Side-chain swaps in a minibinder against a Deefgea phosphodiesterase

The starting design was an 82-residue minibinder that laid its third and fourth helices across a helix and neighbouring loops of the glycerophosphodiester phosphodiesterase from Deefgea. All structures and binding outcomes here were computed, not measured.

Target sequence: MHLLAHRGCTWQQPENTLAAFASALALGFTGIETDVRWSLDGEAILYHDRLSPRGQAVAALTRKELSHQAGFIVPSLSEALDAFPDAFWNIELKTPAGLPSILSTLSKVQDKTPILASSFYHPLIQEAANTLSTYLGLLFASRPLSLNTLLEISNASPKIKTLIWNFEILDPSFIDEARRLGFAHFVYGAANEIEHEWCRKLAIDGIITDYPEWVGLGSAPCWQ

Starting binder: MSELEKVAEKIKKISVENGDVDEAFKLVDELLAKHPENREEVLMELIKLVFNMSQFEIEKGIKNYVRLARHFRKLMKEARRR

Co-folded model of the target and the binder:
Amino acid sequence: MHLLAHRGCTWQQPENTLAAFASALALGFTGIETDVRWSLDGEAILYHDRLSPRGQAVAALTRKELSHQAGFIVPSLSEALDAFPDAFWNIELKTPAGLPSILSTLSKVQDKTPILASSFYHPLIQEAANTLSTYLGLLFASRPLSLNTLLEISNASPKIKTLIWNFEILDPSFIDEARRLGFAHFVYGAANEIEHEWCRKLAIDGIITDYPEWVGLGSAPCWQ
Amino acid sequence: MSELEKVAEKIKKISVENGDVDEAFKLVDELLAKHPENREEVLMELIKLVFNMSQFEIEKGIKNYVRLARHFRKLMKEARRR
Repeated sequence: MHLLAHRGCTWQQPENTLAAFASALALGFTGIETDVRWSLDGEAILYHDRLSPRGQAVAALTRKELSHQAGFIVPSLSEALDAFPDAFWNIELKTPAGLPSILSTLSKVQDKTPILASSFYHPLIQEAANTLSTYLGLLFASRPLSLNTLLEISNASPKIKTLIWNFEILDPSFIDEARRLGFAHFVYGAANEIEHEWCRKLAIDGIITDYPEWVGLGSAPCWQ
Repeated sequence: MSELEKVAEKIKKISVENGDVDEAFKLVDELLAKHPENREEVLMELIKLVFNMSQFEIEKGIKNYVRLARHFRKLMKEARRR
């Protein structure tokens, strides 16, 4: 099972920073989940929200301006991949902005860095399938209407083999059917020890978590 | 100041001042050799102390901290195999 640090280890560090990634990997996470956006100055940058802390559109700020407002260095996608090329990277694509350049960056390293490119904006992953040979995943915050949706994905976009579920909508029988169709499963949003144990019992392929302690990487938080 | 805190401070100083990171690796190895029955626990505590970085320490030393993270990851994998 892949253990992915959600935006890095944020116990002591701001999310989506090189320091948060370093901390997570030192603790023994197998990989990192991070969020990619496109800045005004044309960089693929790691930042979750569409608005800066001052309420301005991230897309309307340079990387330096966003870093200044955030109070920490906002990394580029390239910097993060170059720093930890042997980590498993789950790269969440937030919007269509800069997508050709983001896909180009991923394609340059995809043969040596294990990557799962994913999005809630499913058409972005369908487009990524035209250029990438990485793992490709669809994020779900709500249940698909039926298993026929999965068959349509499998037939139309056969490279898309990973489904990434919010814990709240997790259904064991749906996962079992999708697994029989050849899909791998990741889970995000597990919030306590019992929910993490449930993910292990379901034999999911990866967990995206804020909690090293509930995946065996800090049985007491490092600073408790 | 505990032994762990003293070792962590030396490692952070090496990292921030662009010192020889191999010296930091040696300090870790020496510390672990003193605690053969508790290697994982000592590593966990050392990681906590070293990666509790200020923004100044990050700005000055991030390249060295990245190398340290890779080394700690290797050592932690080794400690957990026992």

The binder's Ile47, Phe51, Ile58, Ala69 and Phe72 covered a helical face formed by target Ala19, Ala22, Ser23, Ala26 and Leu27. At one end, the loop between the two binder helices met target Gln12 and Gln13. At the other, binder Arg73 and Arg80 hydrogen-bonded to the target's backbone.

1. With Ala69Val and Arg73Ile, both in helix 4, predicted affinity sank far below that of the starting design, our first baseline. Ala69 had rested on target Ala22, while Arg73 lay against target Leu25 and bonded to the backbone of Phe29 and Thr30. The variant could not be placed reliably. Crowding at 69 or lost hydrogen bonds at 73 could each have been responsible.

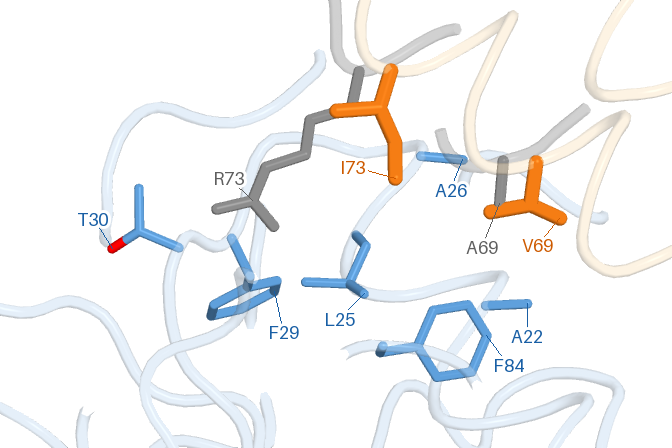
Ala69Val and Arg73Ile near target Ala22, Leu25, Phe29 and Thr30, with old side chains gray, new ones orange and target residues blue. The close-ups each come from a single predicted structure, whose polar contacts are dashed; a bond that most other predictions lack is treated as absent in the text.

2. The Val66Ala variant, modelled with the target, seemed a much stronger binder and became the baseline. In helix 4, valine had touched target Ala83 and Phe84; alanine kept only Phe84. Binder Met44 moved from target Leu217 to Trp223, and binder Gln55 and Ala69 gained target Ile73 and Ala26 respectively, although hydrogen bonds to the backbone of target Ala83 and Phe29 disappeared. The smaller side chain may have let the helix settle more comfortably.

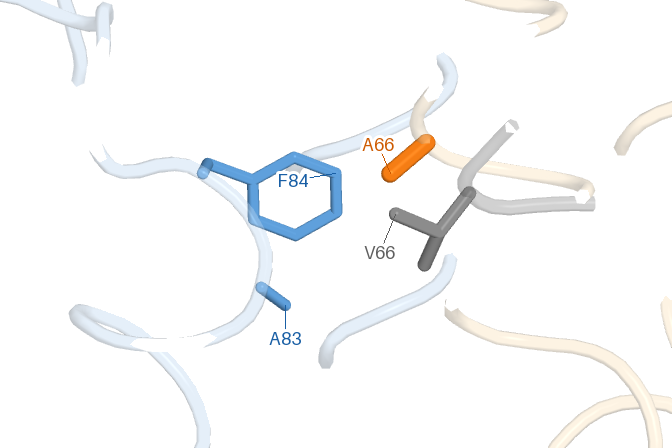
Val66Ala beside target Ala83 and Phe84.

3. Met53Lys with Gln55Glu brought a steep decline from the baseline in predicted affinity. In the binder's loop, position 53 traded packing against target Ala19 for a backbone hydrogen bond to Gln13, while position 55 shifted from target Ile73 to Pro14 and Phe72. Binder Glu59 ended up near target Glu79, and binder Arg70 lost its salt bridge to target Asp86. Both poorer hydrophobic cover and less favorable electrostatics plausibly contributed.

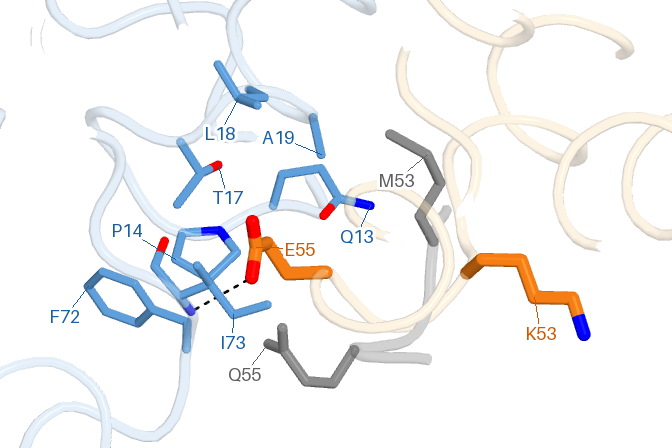
Met53Lys and Gln55Glu near target Gln13, Pro14, Ala19, Phe72 and Ile73, with the old binder laid onto the new pose.

4. The computed outcome for Glu45Gly with Ala69Asn, against the baseline, was a large loss. Glu45 in helix 3 had only grazed target Cys222, whereas Ala69 sat on target Ala22 and Ala26. No convincing complex emerged. Asparagine probably suited that nonpolar patch poorly, but glycine could also have loosened helix 3.

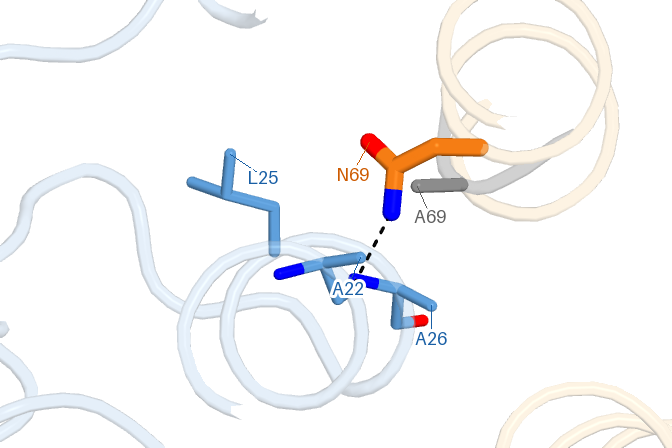
Ala69Asn with target Ala22, Leu25 and Ala26.

5. The expected effect of Met53Arg with Gln55Lys on affinity was strongly detrimental. The original residues had leaned on target Ala19 and Ile73 respectively, and their replacements left the binding mode unresolved. As in trial 3, both positions became charged, suggesting that this hydrophobic edge prefers neutral partners, though neither swap was tested alone.

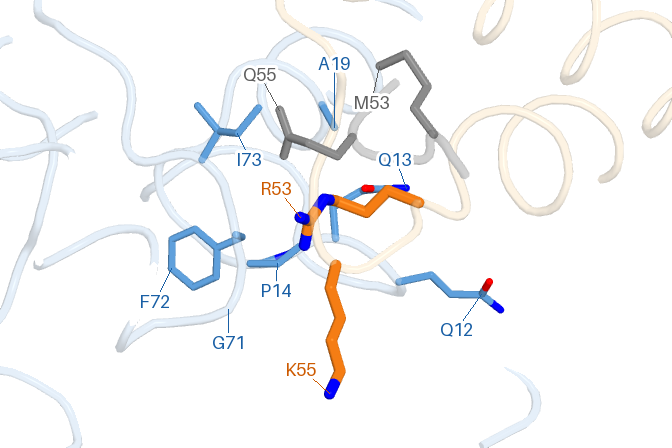
Met53Arg and Gln55Lys near target Gln13, Ala19, Phe72 and Ile73.

6. After Phe72Asn in the binder's helix 4, predicted affinity was greatly reduced. The ring had covered target Ala26, and without it the binder found no dependable seat. An alanine offers only a methyl group, so burying much surface there probably takes a large nonpolar partner.

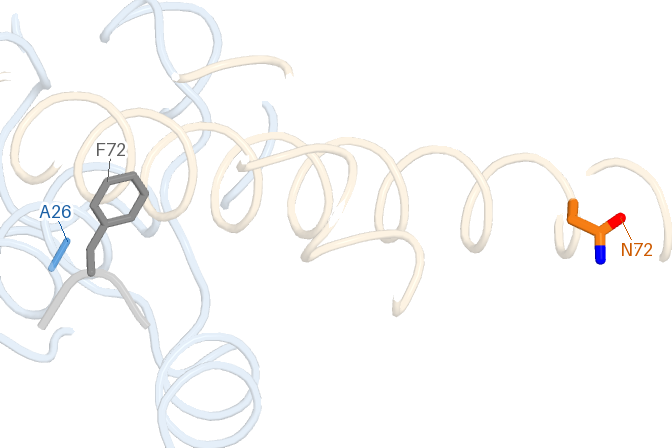
Phe72Asn beside target Ala26, with the variant laid onto the earlier design's pose.

7. The Arg73Val variant's modelled affinity fell far below the baseline. Arginine had stretched along target Leu25 and Gly28; with valine, the binder's position was uncertain. Valine is short and branches at its beta carbon, so it may have both lacked the reach and strained the helix.

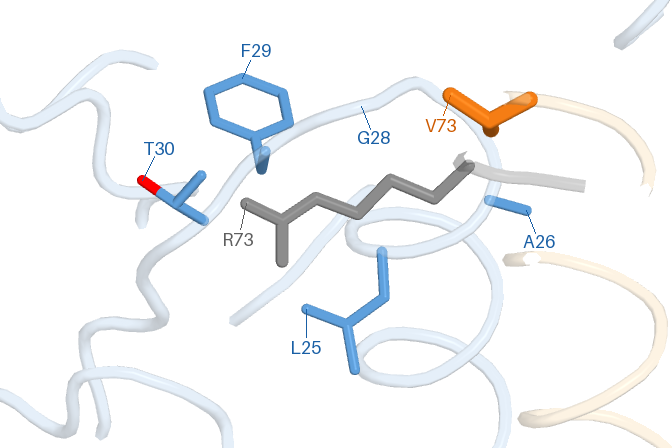
Arg73Val with target Leu25, Gly28, Phe29 and Thr30.

8. Modelled in complex, the variant carrying Glu59Lys and Ala69Asp seemed a far weaker binder. Glu59, early in helix 4, had merely brushed target Ile73, while Ala69 nestled against target Ala22 and Ala26. The new contacts could not be trusted. Burying a carboxylate against two methyl groups looked the likelier problem, although the charge reversal at 59 could not be excluded.

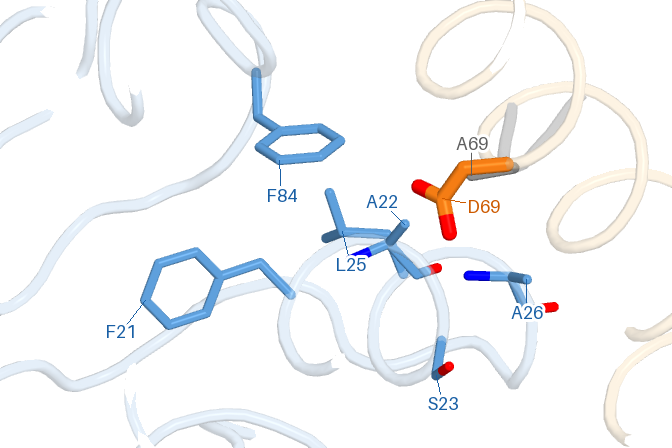
Ala69Asp near target Ala22, Leu25 and Ala26, with the variant laid onto the earlier design's pose.

9. Phe51Leu, in helix 3, marked a sharp decline in computed affinity. Phenylalanine had spanned target Ala22, Ser23 and Ala26 and made a backbone hydrogen bond to Gln13. Leucine gave no well-defined complex. Hydrophobicity alone was apparently insufficient, and the ring's broad, flat shape probably mattered.

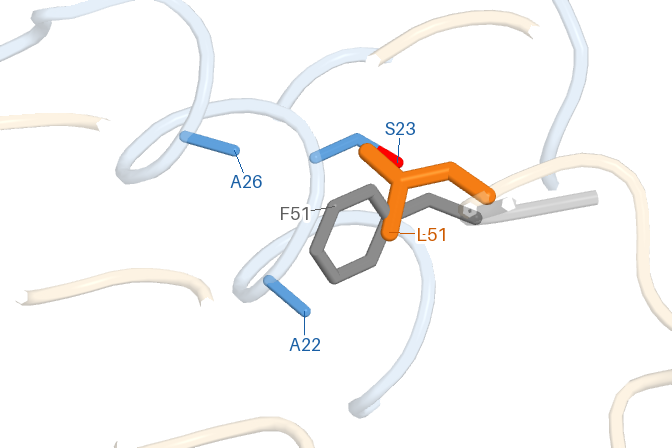
Phe51Leu with target Ala22, Ser23 and Ala26.

10. For Arg80Gln, the predicted binding outcome relative to the baseline was a loss. Near the end of helix 4, arginine had bonded to the backbone of target Leu27 and Leu217 and lain against the latter. Glutamine bonded instead to the backbone of target Gly216, and binder Arg73 came off target Leu25. Arginine's length and multiple donors seemed better suited to bridging two target segments.

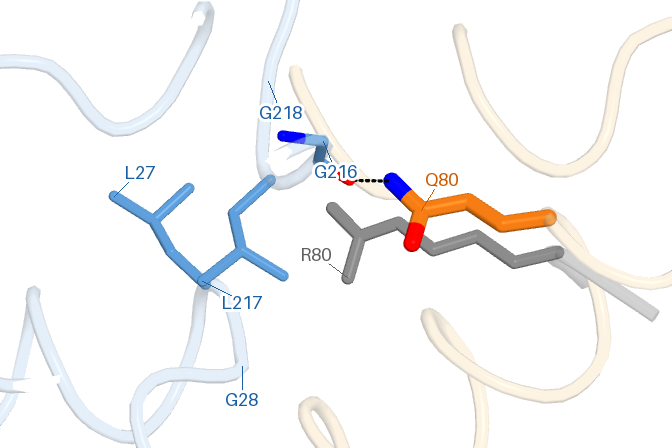
Arg80Gln near target Leu27, Gly216 and Leu217.

11. The modelled effect of Phe51Met with Arg73Thr on affinity was severely detrimental. These swaps removed the ring over target Ala22, Ser23 and Ala26 and the long side chain beside target Leu25 and Gly28, leaving no credible arrangement. Either might have sufficed, given trials 7 and 9.

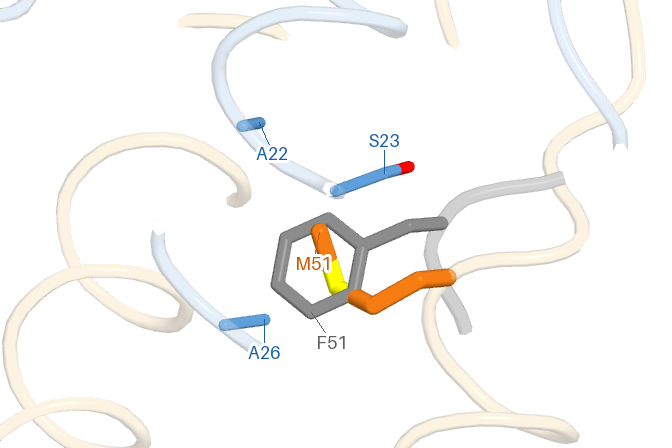
Phe51Met with target Ala22, Ser23 and Ala26.

12. After Leu43Ala and Glu59Thr, predicted affinity improved, and both joined Val66Ala in the baseline. Position 43 in helix 3 had no consistent target contact before or after, and position 59 still only skimmed target Ile73. Elsewhere, binder Gln55 gained contact with target Phe72 and a hydrogen bond to the backbone of Ile73, and binder Ile62 reached target Ala83. Binder Met44 left target Trp223, and binder Arg73 left target Leu25 and Gly28. The benefit looked indirect and could not be assigned to either swap.

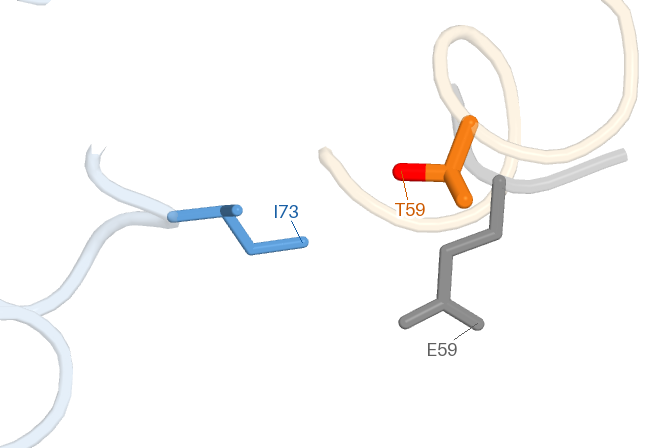
Glu59Thr beside target Ile73.

13. The Ala69Gly variant's expected affinity dropped far below the new baseline. Alanine had fitted against target Ala22 and Ala26, but glycine scarcely reached Leu25 and Ala26, and binder Ile47 lost target Leu27. This swap isolated position 69, suggesting that its methyl group filled a small space, steadied the helix, or both.

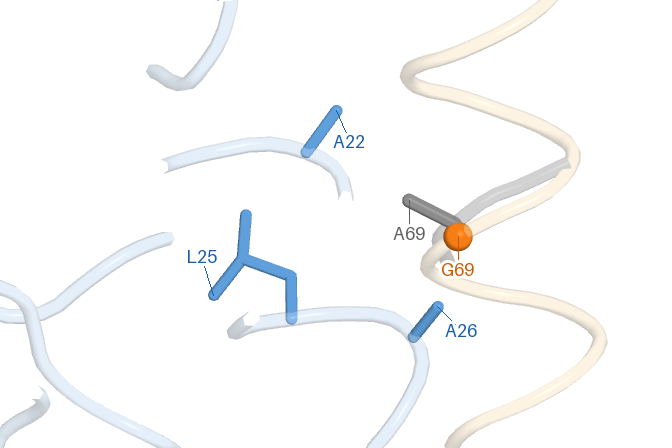
Ala69Gly with target Ala22, Leu25 and Ala26.

14. The Asn52Ser variant, as modelled, seemed to bind about as well as the baseline and was not kept. The loop asparagine had rested against target Gln12, while serine made only glancing contact with Gln12 and Gln13. Binder Gln55 also lost its bond to the backbone of target Ile73, so neither interaction appeared decisive.

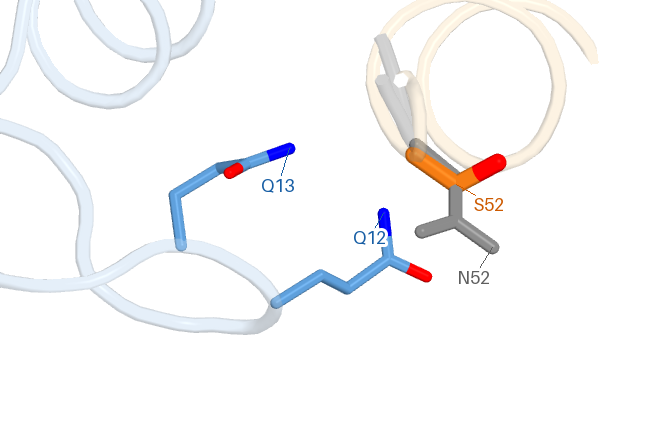
Asn52Ser near target Gln12 and Gln13.

15. Lys48Arg, in helix 3, produced no real departure from the baseline in predicted affinity, and lysine stayed. Arginine gave up packing against target Trp11 but preserved the backbone hydrogen bond to Gln12. Either long, basic side chain apparently served.

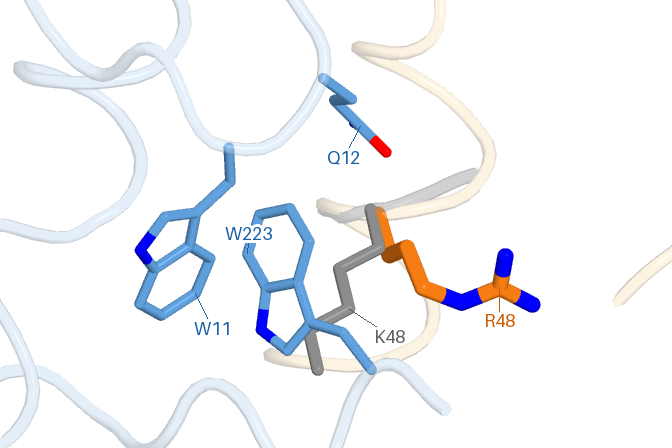
Lys48Arg near target Trp11, Gln12 and Trp223.

16. The computed outcome for Arg39Gln with Arg73Gln was a gain over the baseline, and both were kept. Position 39 in helix 3 made no persistent target contact in either form. Arg73 had by then been resting on target Thr30; glutamine lay against Gly28 and hydrogen-bonded to the backbone of Phe29. Unlike isoleucine, valine and threonine, it combines reach with a helix-friendly shape. That may explain the gain, although Arg39Gln could have contributed.

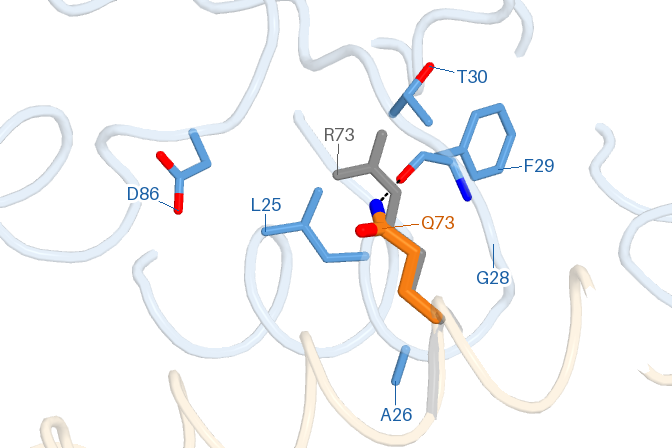
Arg73Gln with target Gly28, Phe29 and Thr30.

The best design carried Arg39Gln, Leu43Ala, Glu59Thr, Val66Ala and Arg73Gln. It had a confidently modelled interface and was predicted to bind far better than the start.

Final binder: MSELEKVAEKIKKISVENGDVDEAFKLVDELLAKHPENQEEVAMELIKLVFNMSQFEITKGIKNYARLARHFQKLMKEARRR

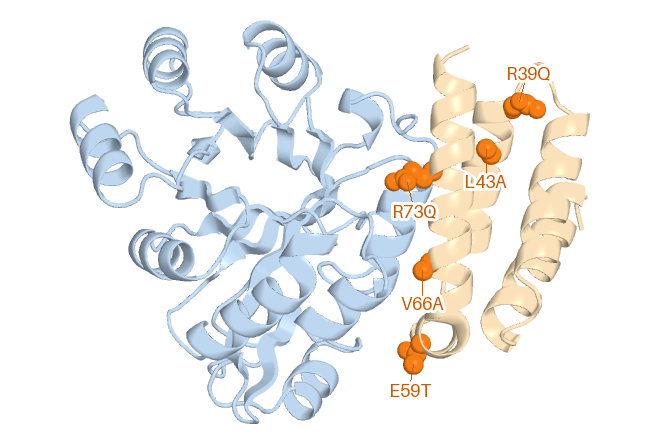
The whole final complex, with the target pale blue, the binder pale orange and side chains that differ from the start as orange spheres.

The predictions favor a close nonpolar fit over target Ala22, Ser23 and Ala26, with aromatic rings at binder positions 51 and 72 and alanine at 69. They also prefer alanine to valine at 66, opposite target Phe84. At the rim, they favor long polar side chains that reach the target's backbone, namely binder Gln73 and Arg80, while positions 48 and 52 tolerate conservative swaps. They argue against losing either ring, placing glycine at 69 or putting a beta-branched residue at 73. On the weaker evidence of paired swaps, they also disfavor larger or polar residues at 69 and charges at both 53 and 55.